Antibody Fv variants against a Luteibacter TetR family regulator

The target was a TetR family transcriptional regulator from Luteibacter.

Target sequence: MRYEKGHKEQTRQRIVEAAAQRFRADGIDAVGVVSLMGDVGLTQGGFYNHFESKEDLVRESVTVAATCAMERMAAKVTASRGERYRALINAYLSADHRDTPESGCVAAALSAEMARRPVETREAFTDGYGEMVELIASTLPASVRGKRRRTLAMAVFASLVGSLSLSRAVVDDGLSDEILSLGRQSALELVQAG

Starting Fv, numbered sequentially along each chain: VH: EVQLVESGGGLVKPGGSLRLSCAASGFDVNDYKMHWVRQTPEKRLEWVATISRYGDRTYFPDSVKGRFTISRDNAKNSLYLQMNSLRAEDTAVYYCARKGFGIIDNKLTMKYVWGQGTTVTVSS VL: DIVMTQTPLSLSVTPGQPASISCKSSQRLVLADLIDLLNWYLQKPGQSPQLLIYYASRRASGVPDRFSGSGSGTDFTLKISRVEAEDVGVYYCMQELQHSLTFGGGTKVEIK

Computed backbone of the complex, before any changes:
């Protein structure tokens, strides 16, 4: 049966998906191969049967994380009634997104680390960045025309990433909530300015 | 609005070379992942090449790796497929395609934009 | 490499009757138990391929509701509840789990 050949690759995919969560939650360097294999309930000796290096896993996990985060964001936006850009901004700069980095935006969790990774990993990040910009652009009012839809989406996304990243980094809960609230207002003003 | 138009197909002998062009309008070709896909006379669809957004990262299946290259010219807003060492099995209609995403009809929607295709025939 | 197997290779259908096409992959296409990265395309005679179904079950914009996709993991099905003359063409499944794109071998649908 041809499908029995895929069993090893199905196990490999489980490892990639676990890494996608752990790297966003803990950072790339903090996640060891042994610890990760334990998390997926596999023997510690098996990693190199599936991957040539940790970096190969990092690259693949960035792609997986970006795809899943985009689908989760789209689901939250479409579950809401009203203006879609407002729903996106509110869902992105929410306490839930701040407090669950393992299932959230790759850019907010990992962009600083990406600057120090090999080109192939940064390409995977760049693809996800572009897709999120397209998602944001698709939520903008019809009054935003032409190439402006993309450039405005890029400005909004930078604002969202900055606000979320800072809200996670500060120690005071009140300050963290204030950063989210002001970030939402600032992003809304960017879209409404036009 | 968004359109892709392929050109450069024709008849070529085995071992020859051919360059296909794909002119894009309605968007900047650099901002999107772009693909070449071919349809054989047997009506099979085969992926041929991918080029990443913003960069020069390219991907090819083993059947064409080392013989084909993909590139773009942002000034002309065009995508290219350079085909070298052509074989009879490369005979196909070649399409360029752009992948995109957005929220449409209240759900995340994948959209591909395809050109009309250009025919390449490799025979003696 | 992911291998995509479509059945049947061809299908001759009386107008108004249902049709069903199967696509099997050599590995699971589901991502994080969230989405299946399996698409369906139709290529009508003389036309470029057109997306019908993405993420296994989501109809693309403008696709009639007589088309439906189902399945998860490795086994996927495209159904046409009532085949019409305009549905003639070759149907393909395609995986996007990896950066490479892999198509099934195609299913030619004809009207009896």
């Amino acid at each position: 049966m041809r499908y029995e050949k895929g069993h090893k690759e199905q196990t490999r995919q489980r490892i990639v998906e676990a890494a996608a969560q752990r790297f966003r939650a803990d950072g790339i360097d903090a996640v060891g191969v042994v610890s990760l294999m334990g998390d997926v309930g596999l023997t510690q000796g098996g990693f190199y049967n599936h991957f040539e290096s940790k970096e190969d896993l990092v690259r693949e996990s960035v792609t997986v994380a970006a795809t899943c985060a985009m689908e989760r964001m789209a689901a939250k936006v479409t579950a809401s009634r009203g203006e879609r850009y407002r729903a996106l901004i509110n869902a992105y700069l929410s306490a839930d997104h701040r407090d669950t980095p393992e299932s959230g935006c790759v850019a907010a969790a990992l962009s600083a680390e990406m600057a120090r990774r090999p080109v192939e990993t940064r390409e995977a990040f760049t693809d996800g960045y572009g897709e999120m910009v397209e998602l944001i652009a698709s939520t903008l009012p019809a009054s935003v025309r032409g190439k402006r839809r993309r450039t405005l989406a890029m400005a909004v996304f930078a604002s969202l990433v900055g606000s979320l990243s800072l809200s996670r980094a500060v120690v005071d809960d009140g300050l963290s909530d204030e950063i989210l609230s002001l970030g939402r207002q600032s992003a809304l003003e960017l879209v409404q300015a036009g | 609005e968004v359109q892709l138009v392929e050109s450069g197909g024709g008849l070529v002998k085995p071992g020859g070379s051919l360059r296909l062009s794909c002119a894009a309008s309605g968007f900047d070709v650099n901002d999107y992942k772009m693909h070449w896909v071919r349809q054989t006379p047997e009506k099979r669809l085969e992926w041929v090449a991918t080029i990443s957004r913003y960069g020069d990262r390219t991907y090819f299946p083993d059947s064409v790796k080392g013989r084909f290259t993909i590139s773009r010219d942002n000034a002309k807003n065009s995508l290219y497929l350079q085909m070298n060492s052509l074989r009879a099995e490369d005979t196909a209609v070649y399409y360029c395609a752009r992948k995109g995403f957005g929220i449409i009809d209240n759900k995340l929607t994948m959209k591909y934009v395809w050109g009309q295709g250009t025919t390449v025939t490799v025979s003696s | 490499d992911i291998v995509m197997t479509q059945t049947p290779l061809s299908l001759s259908v009386t107008p108004g009757q249902p049709a069903s096409i199967s696509c099997k992959s050599s590995q699971r296409l589901v991502l994080a138990d969230l989405i299946d990265l399996l698409n369906w395309y139709l290529q009508k005679p003389g036309q470029s391929p057109q997306l019908l179904i993405y993420y296994a079950s989501r109809r693309a914009s403008g696709v009639p509701d007589r088309f439906s996709g189902s399945g998860s993991g490795t086994d996927f099905t495209l159904k046409i509840s009532r085949v019409e003359a305009e549905d003639v063409g070759v149907y393909y499944c395609m995986q996007e789990l990896q950066h490479s794109l892999t198509f099934g071998g195609g299913t030619k649908v004809e009207i009896k």

The structures were modeled, and every effect on binding is a prediction rather than a measurement.

The first design carried VH S52A, in CDR-H2, where Ser52 lay against target Glu123 and hydrogen bonded to it. Predicted affinity was about the same, so the starting Fv remained the incumbent, the best design so far. Ala52 had no stable target contact. The serine's bond was probably dispensable because VH Arg57 and Tyr59 also held that glutamate.

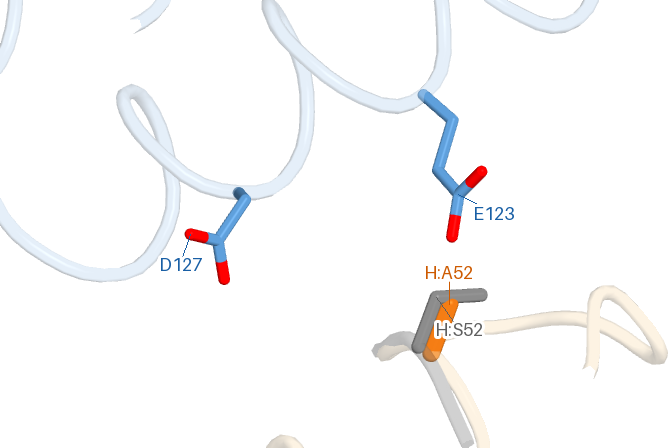
VH S52A with target Glu123 and Asp127, showing the old side chain in gray, the new one in orange and target residues in blue. Here and below, any dashes link polar atoms that lie close in one sampled model; the text counts only contacts that most of the models share.

VH I103Q replaced a CDR-H3 isoleucine that sat among target Ala74, Val77, Thr78, Arg84 and Leu135, with a backbone hydrogen bond to Ser138. The result was a predicted loss. Gln103 made only a hydrogen bond to target Arg84, and VH Asn106 let go of target Thr78. New contacts elsewhere did not compensate, suggesting that this largely nonpolar patch suits a hydrophobic side chain better than an amide.

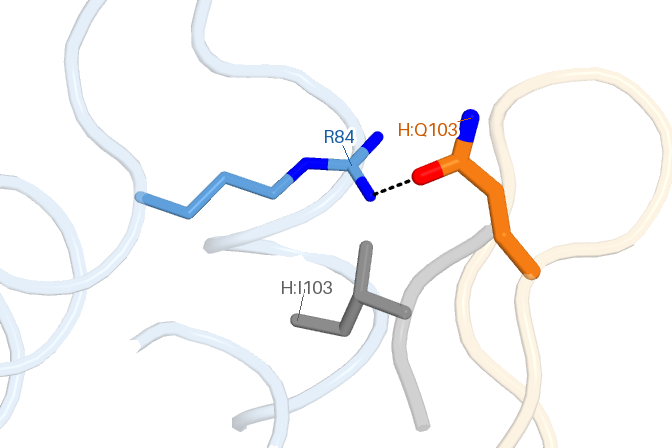
VH I103Q with target Arg84, the old binder superposed on the new pose.

In VH G100T, also in CDR-H3, the original glycine only grazed target Glu134. This design was a better predicted binder and became the incumbent. Thr100 touched the glutamate just as lightly, but VH Arg98 gained a salt bridge to it, and the VL Val30 backbone bonded to target Gln13, while contacts with target Cys68 were lost. A beta-branched residue restricts the backbone far more than glycine, so threonine may have steadied the loop and positioned its neighbors.

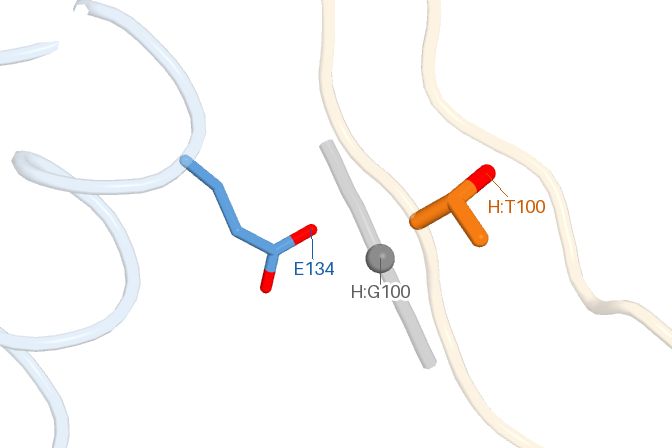
VH G100T with target Glu134.

VL R28K changed a CDR-L1 arginine that, in the incumbent, just brushed target Gln13. Predicted affinity held level, and the replacement was not kept. Lys28 rested against target Glu9, while elsewhere VH Lys99 gained a salt bridge to target Glu131 and VL Leu31 lost contact with target Thr67. Either positive side chain appeared acceptable here.

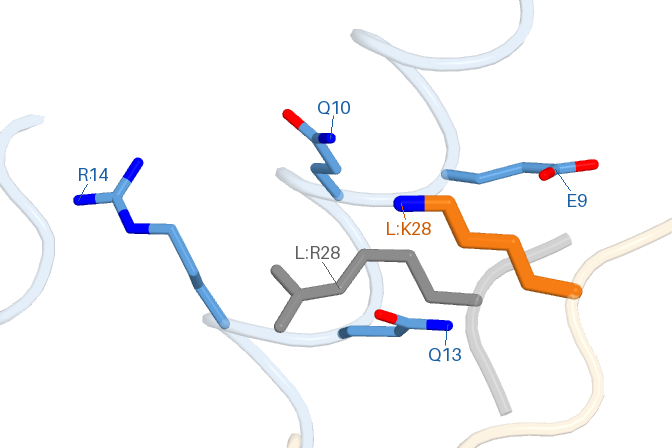
VL R28K with target Glu9, Gln10, Gln13 and Arg14.

VL L31V shortened a CDR-L1 leucine lying on target Val64 and Thr67. There was neither a predicted gain nor a loss, and the incumbent stood. Val31 still met target Val64 and touched Cys68 instead of Thr67, apparently an even exchange of hydrophobic contact.

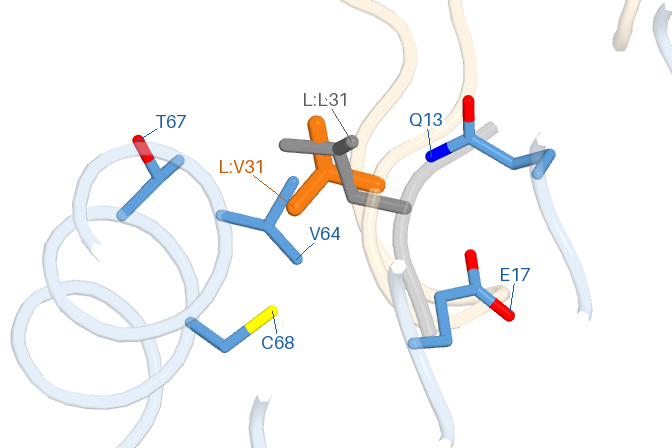
VL L31V with target Gln13, Glu17, Val64, Thr67 and Cys68.

VH G55T altered a CDR-H2 glycine with no lasting target contact. Predicted affinity was higher, and this design, carrying both threonines, became the incumbent. Thr55 did not engage the target either. Nearby, VH Arg53 moved its packing from target Thr126 to Asp127 and lost its salt bridge to Glu134. These contacts do not explain the gain, though an effect on loop shape or stiffness is possible.

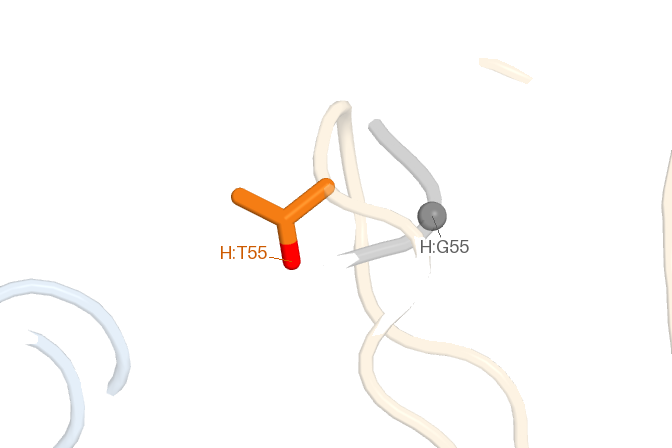
VH G55T, the old binder superposed on the new pose, with no target residue near enough to draw.

The next design carried VH F27D, at a CDR-H1 phenylalanine in marginal contact with target Lys147. The predicted loss was large. Asp27 found no steady partner, and the binder shifted on the target. VH Arg57 lost its salt bridges to target Glu120 and Glu123, and VH Tyr59 its hydrogen bond to the latter, while new contacts formed around target Gly130 and Glu131. A phenylalanine here commonly packs into the antibody and supports CDR-H1, so a charge probably disturbed that support.

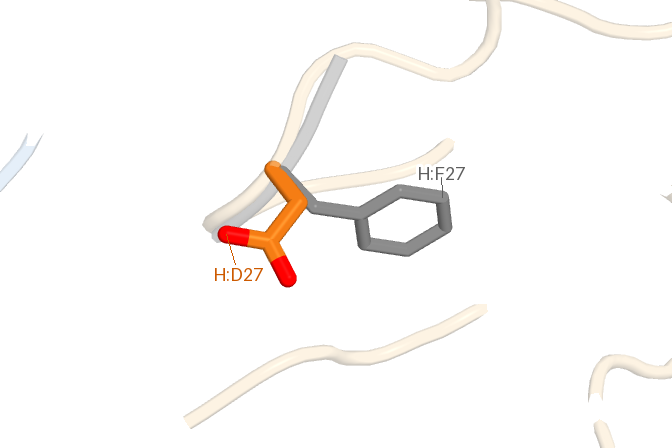
VH F27D, the old binder overlaid on the new pose, with no target residue within drawing range.

VH Y54R replaced a CDR-H2 tyrosine that leaned on target Thr126 and hydrogen bonded to Arg150. Predicted affinity was essentially unchanged, and the tyrosine stayed. Arg54 gave up both contacts and placed a positive charge near target Arg150. However, VH Arg53 regained its salt bridge to target Glu134, which may have offset the cost.

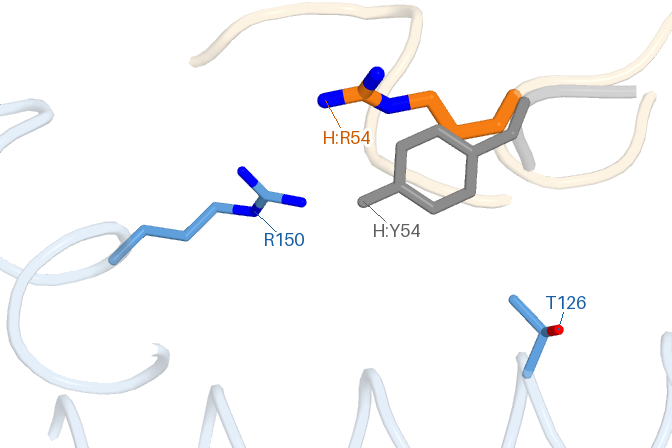
VH Y54R with target Thr126 and Arg150.

VH D28N removed the charge from a CDR-H1 aspartate that formed a salt bridge with target Lys147. The design was a comparable predicted binder and was not carried forward. Asn28 hydrogen bonded to the same lysine, so a neutral polar partner seemed sufficient.

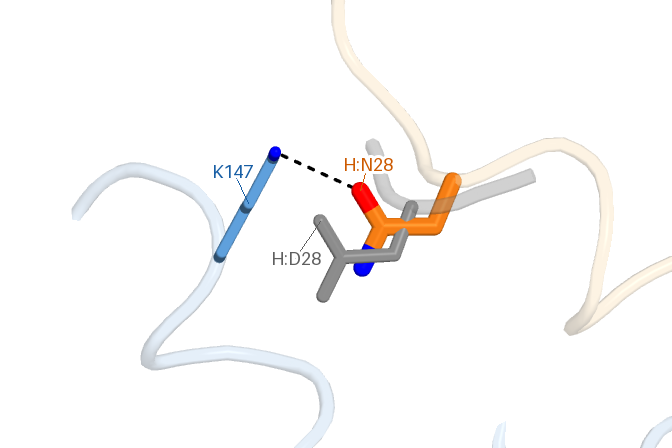
VH D28N with target Lys147.

VH Y54D put an acid in place of the tyrosine that contacted target Thr126 and Arg150. Predicted affinity was lower than the incumbent's. Asp54 formed no salt bridge with that arginine, nor any other persistent contact, and VH Arg53 stopped packing against target Asp127. Aspartate was probably too short to replace the ring's contacts, and unlike the arginine design, this one gained nothing elsewhere.

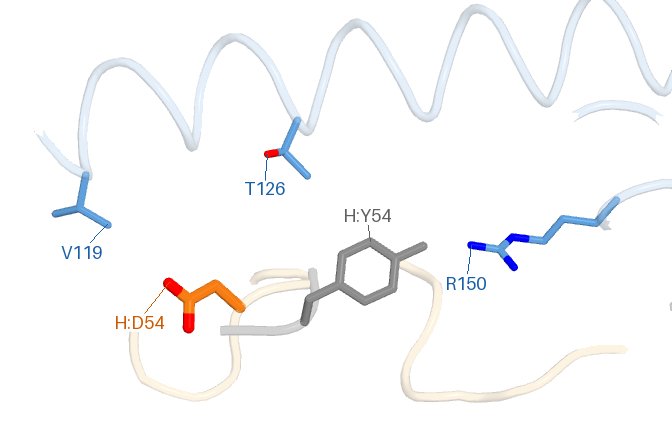
VH Y54D with target Val119, Thr126 and Arg150.

VH Y32R changed a CDR-H1 tyrosine resting on target Glu134. It gave a poorer predicted binder. Arg32 kept the packing and added a salt bridge to that glutamate, but VH Tyr59 lost its hydrogen bond to target Glu123, and VL Arg28 its packing against target Glu9. With VH Arg98 already paired to target Glu134, another arginine may have added too little to cover these losses.

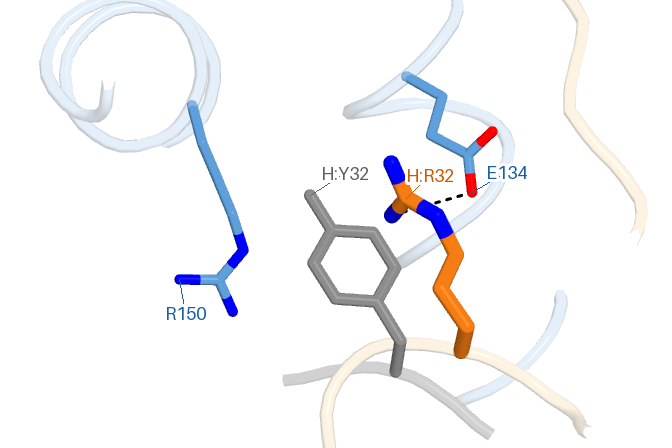
VH Y32R with target Glu134 and Arg150.

VH Y54W enlarged the ring that lay on target Thr126 and bonded to Arg150. This brought a predicted loss. Trp54 spread over target Thr126, Tyr129 and Gly130 but lacked the hydrogen bond. Salt bridges from VH Arg57 to target Glu120 and from VH Arg98 to target Glu134 disappeared, although VH Arg53 gained one. The bulkier ring may have cost more in polar pairing than it returned in packing.

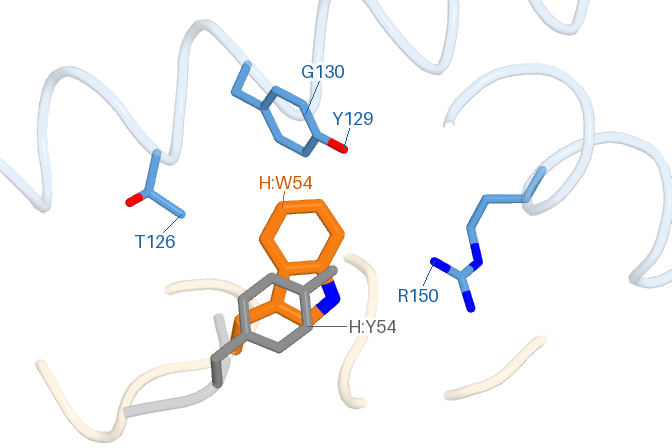
VH Y54W with target Thr126, Tyr129, Gly130 and Arg150.

VL D33K reversed the charge of a CDR-L1 aspartate whose backbone hydrogen bonded to target Glu17, with the two acidic side chains close together. The outcome was a predicted gain, and the design became the incumbent. Lys33 kept the backbone bond without forming a salt bridge. Elsewhere, VL Tyr55 settled against target Glu71, and VL Ala32 lost its packing with target Glu17. Relief of charge repulsion was the likeliest reason for the gain.

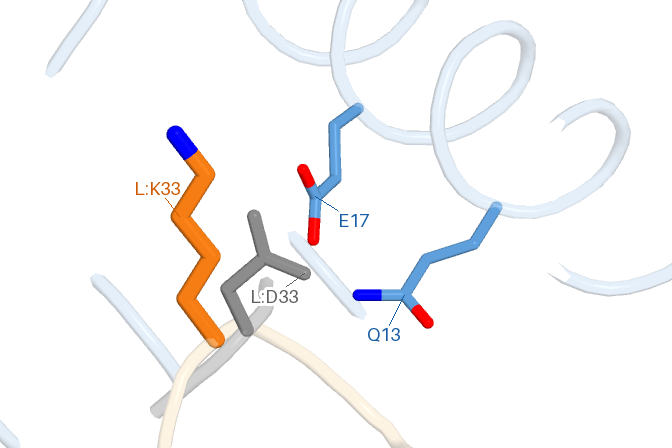
VL D33K with target Gln13 and Glu17.

VL I35K replaced a CDR-L1 isoleucine that only skimmed target Thr67 and Glu71. Predicted affinity was lower, and the isoleucine stayed. Lys35 packed against both residues and formed a salt bridge with the glutamate, so the contacts alone do not account for the loss. Partly burying a lysine may have been costly, or the isoleucine may have supported the loop.

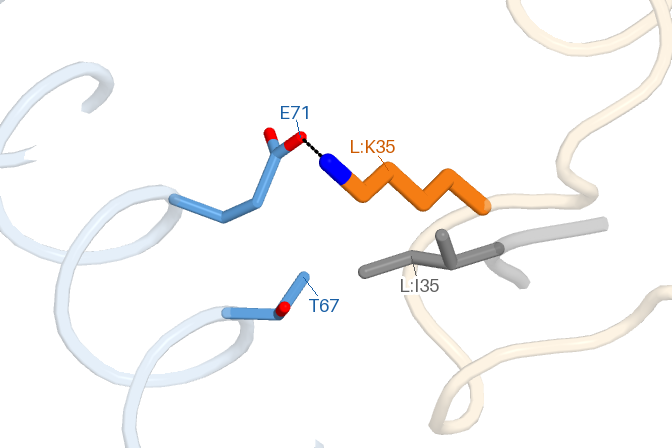
VL I35K with target Thr67 and Glu71.

The best design overall combined VH G100T, VH G55T and VL D33K. It was a far better predicted binder than the start, and its interface was modeled with confidence.

Final sequence: VH: EVQLVESGGGLVKPGGSLRLSCAASGFDVNDYKMHWVRQTPEKRLEWVATISRYTDRTYFPDSVKGRFTISRDNAKNSLYLQMNSLRAEDTAVYYCARKTFGIIDNKLTMKYVWGQGTTVTVSS VL: DIVMTQTPLSLSVTPGQPASISCKSSQRLVLAKLIDLLNWYLQKPGQSPQLLIYYASRRASGVPDRFSGSGSGTDFTLKISRVEAEDVGVYYCMQELQHSLTFGGGTKVEIK

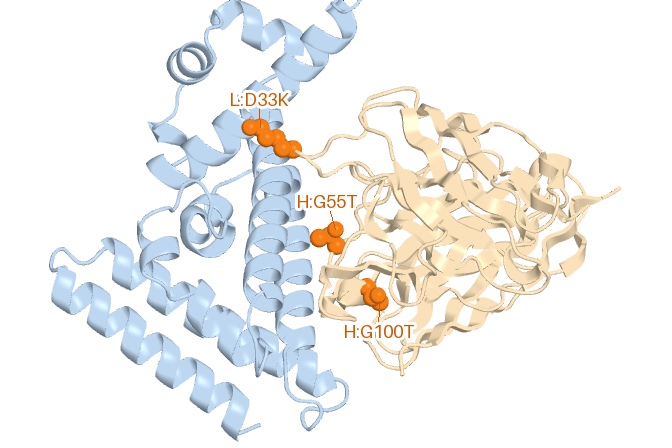
The final complex, with the target in pale blue, the binder in pale orange and side chains that differ from the start as orange spheres.

Against this target, the predictions favored a hydrophobic CDR-H3 contact surrounded by complementary charges. VH Ile103 lay against target Val77, Thr78, Arg84 and Leu135, accompanied by VH Phe101 on target Met70 and VH Leu108 on target Ala74. Positive side chains at VH Lys33, Arg53, Arg57 and Arg98 met the acidic stretch of target Glu120, Glu123, Asp127 and Glu134, and VL Arg58 paired with target Glu71. VH Asp28 and Asp31 faced target Lys147 and Arg150, with asparagine also tolerated at VH 28. Most of these positions were never varied, so their roles rest on modeled contacts alone.

The predictions also favored threonine over glycine at VH 55 and 100, lysine over aspartate at VL 33, and tyrosine at VH 32 and 54, although arginine did about as well at VH 54. Arginine or lysine served at VL 28, and leucine or valine at VL 31. They argued against glutamine at VH 103, aspartate or tryptophan at VH 54, trading VH Tyr32 or VL Ile35 for an extra salt bridge, and above all an acid in place of VH Phe27.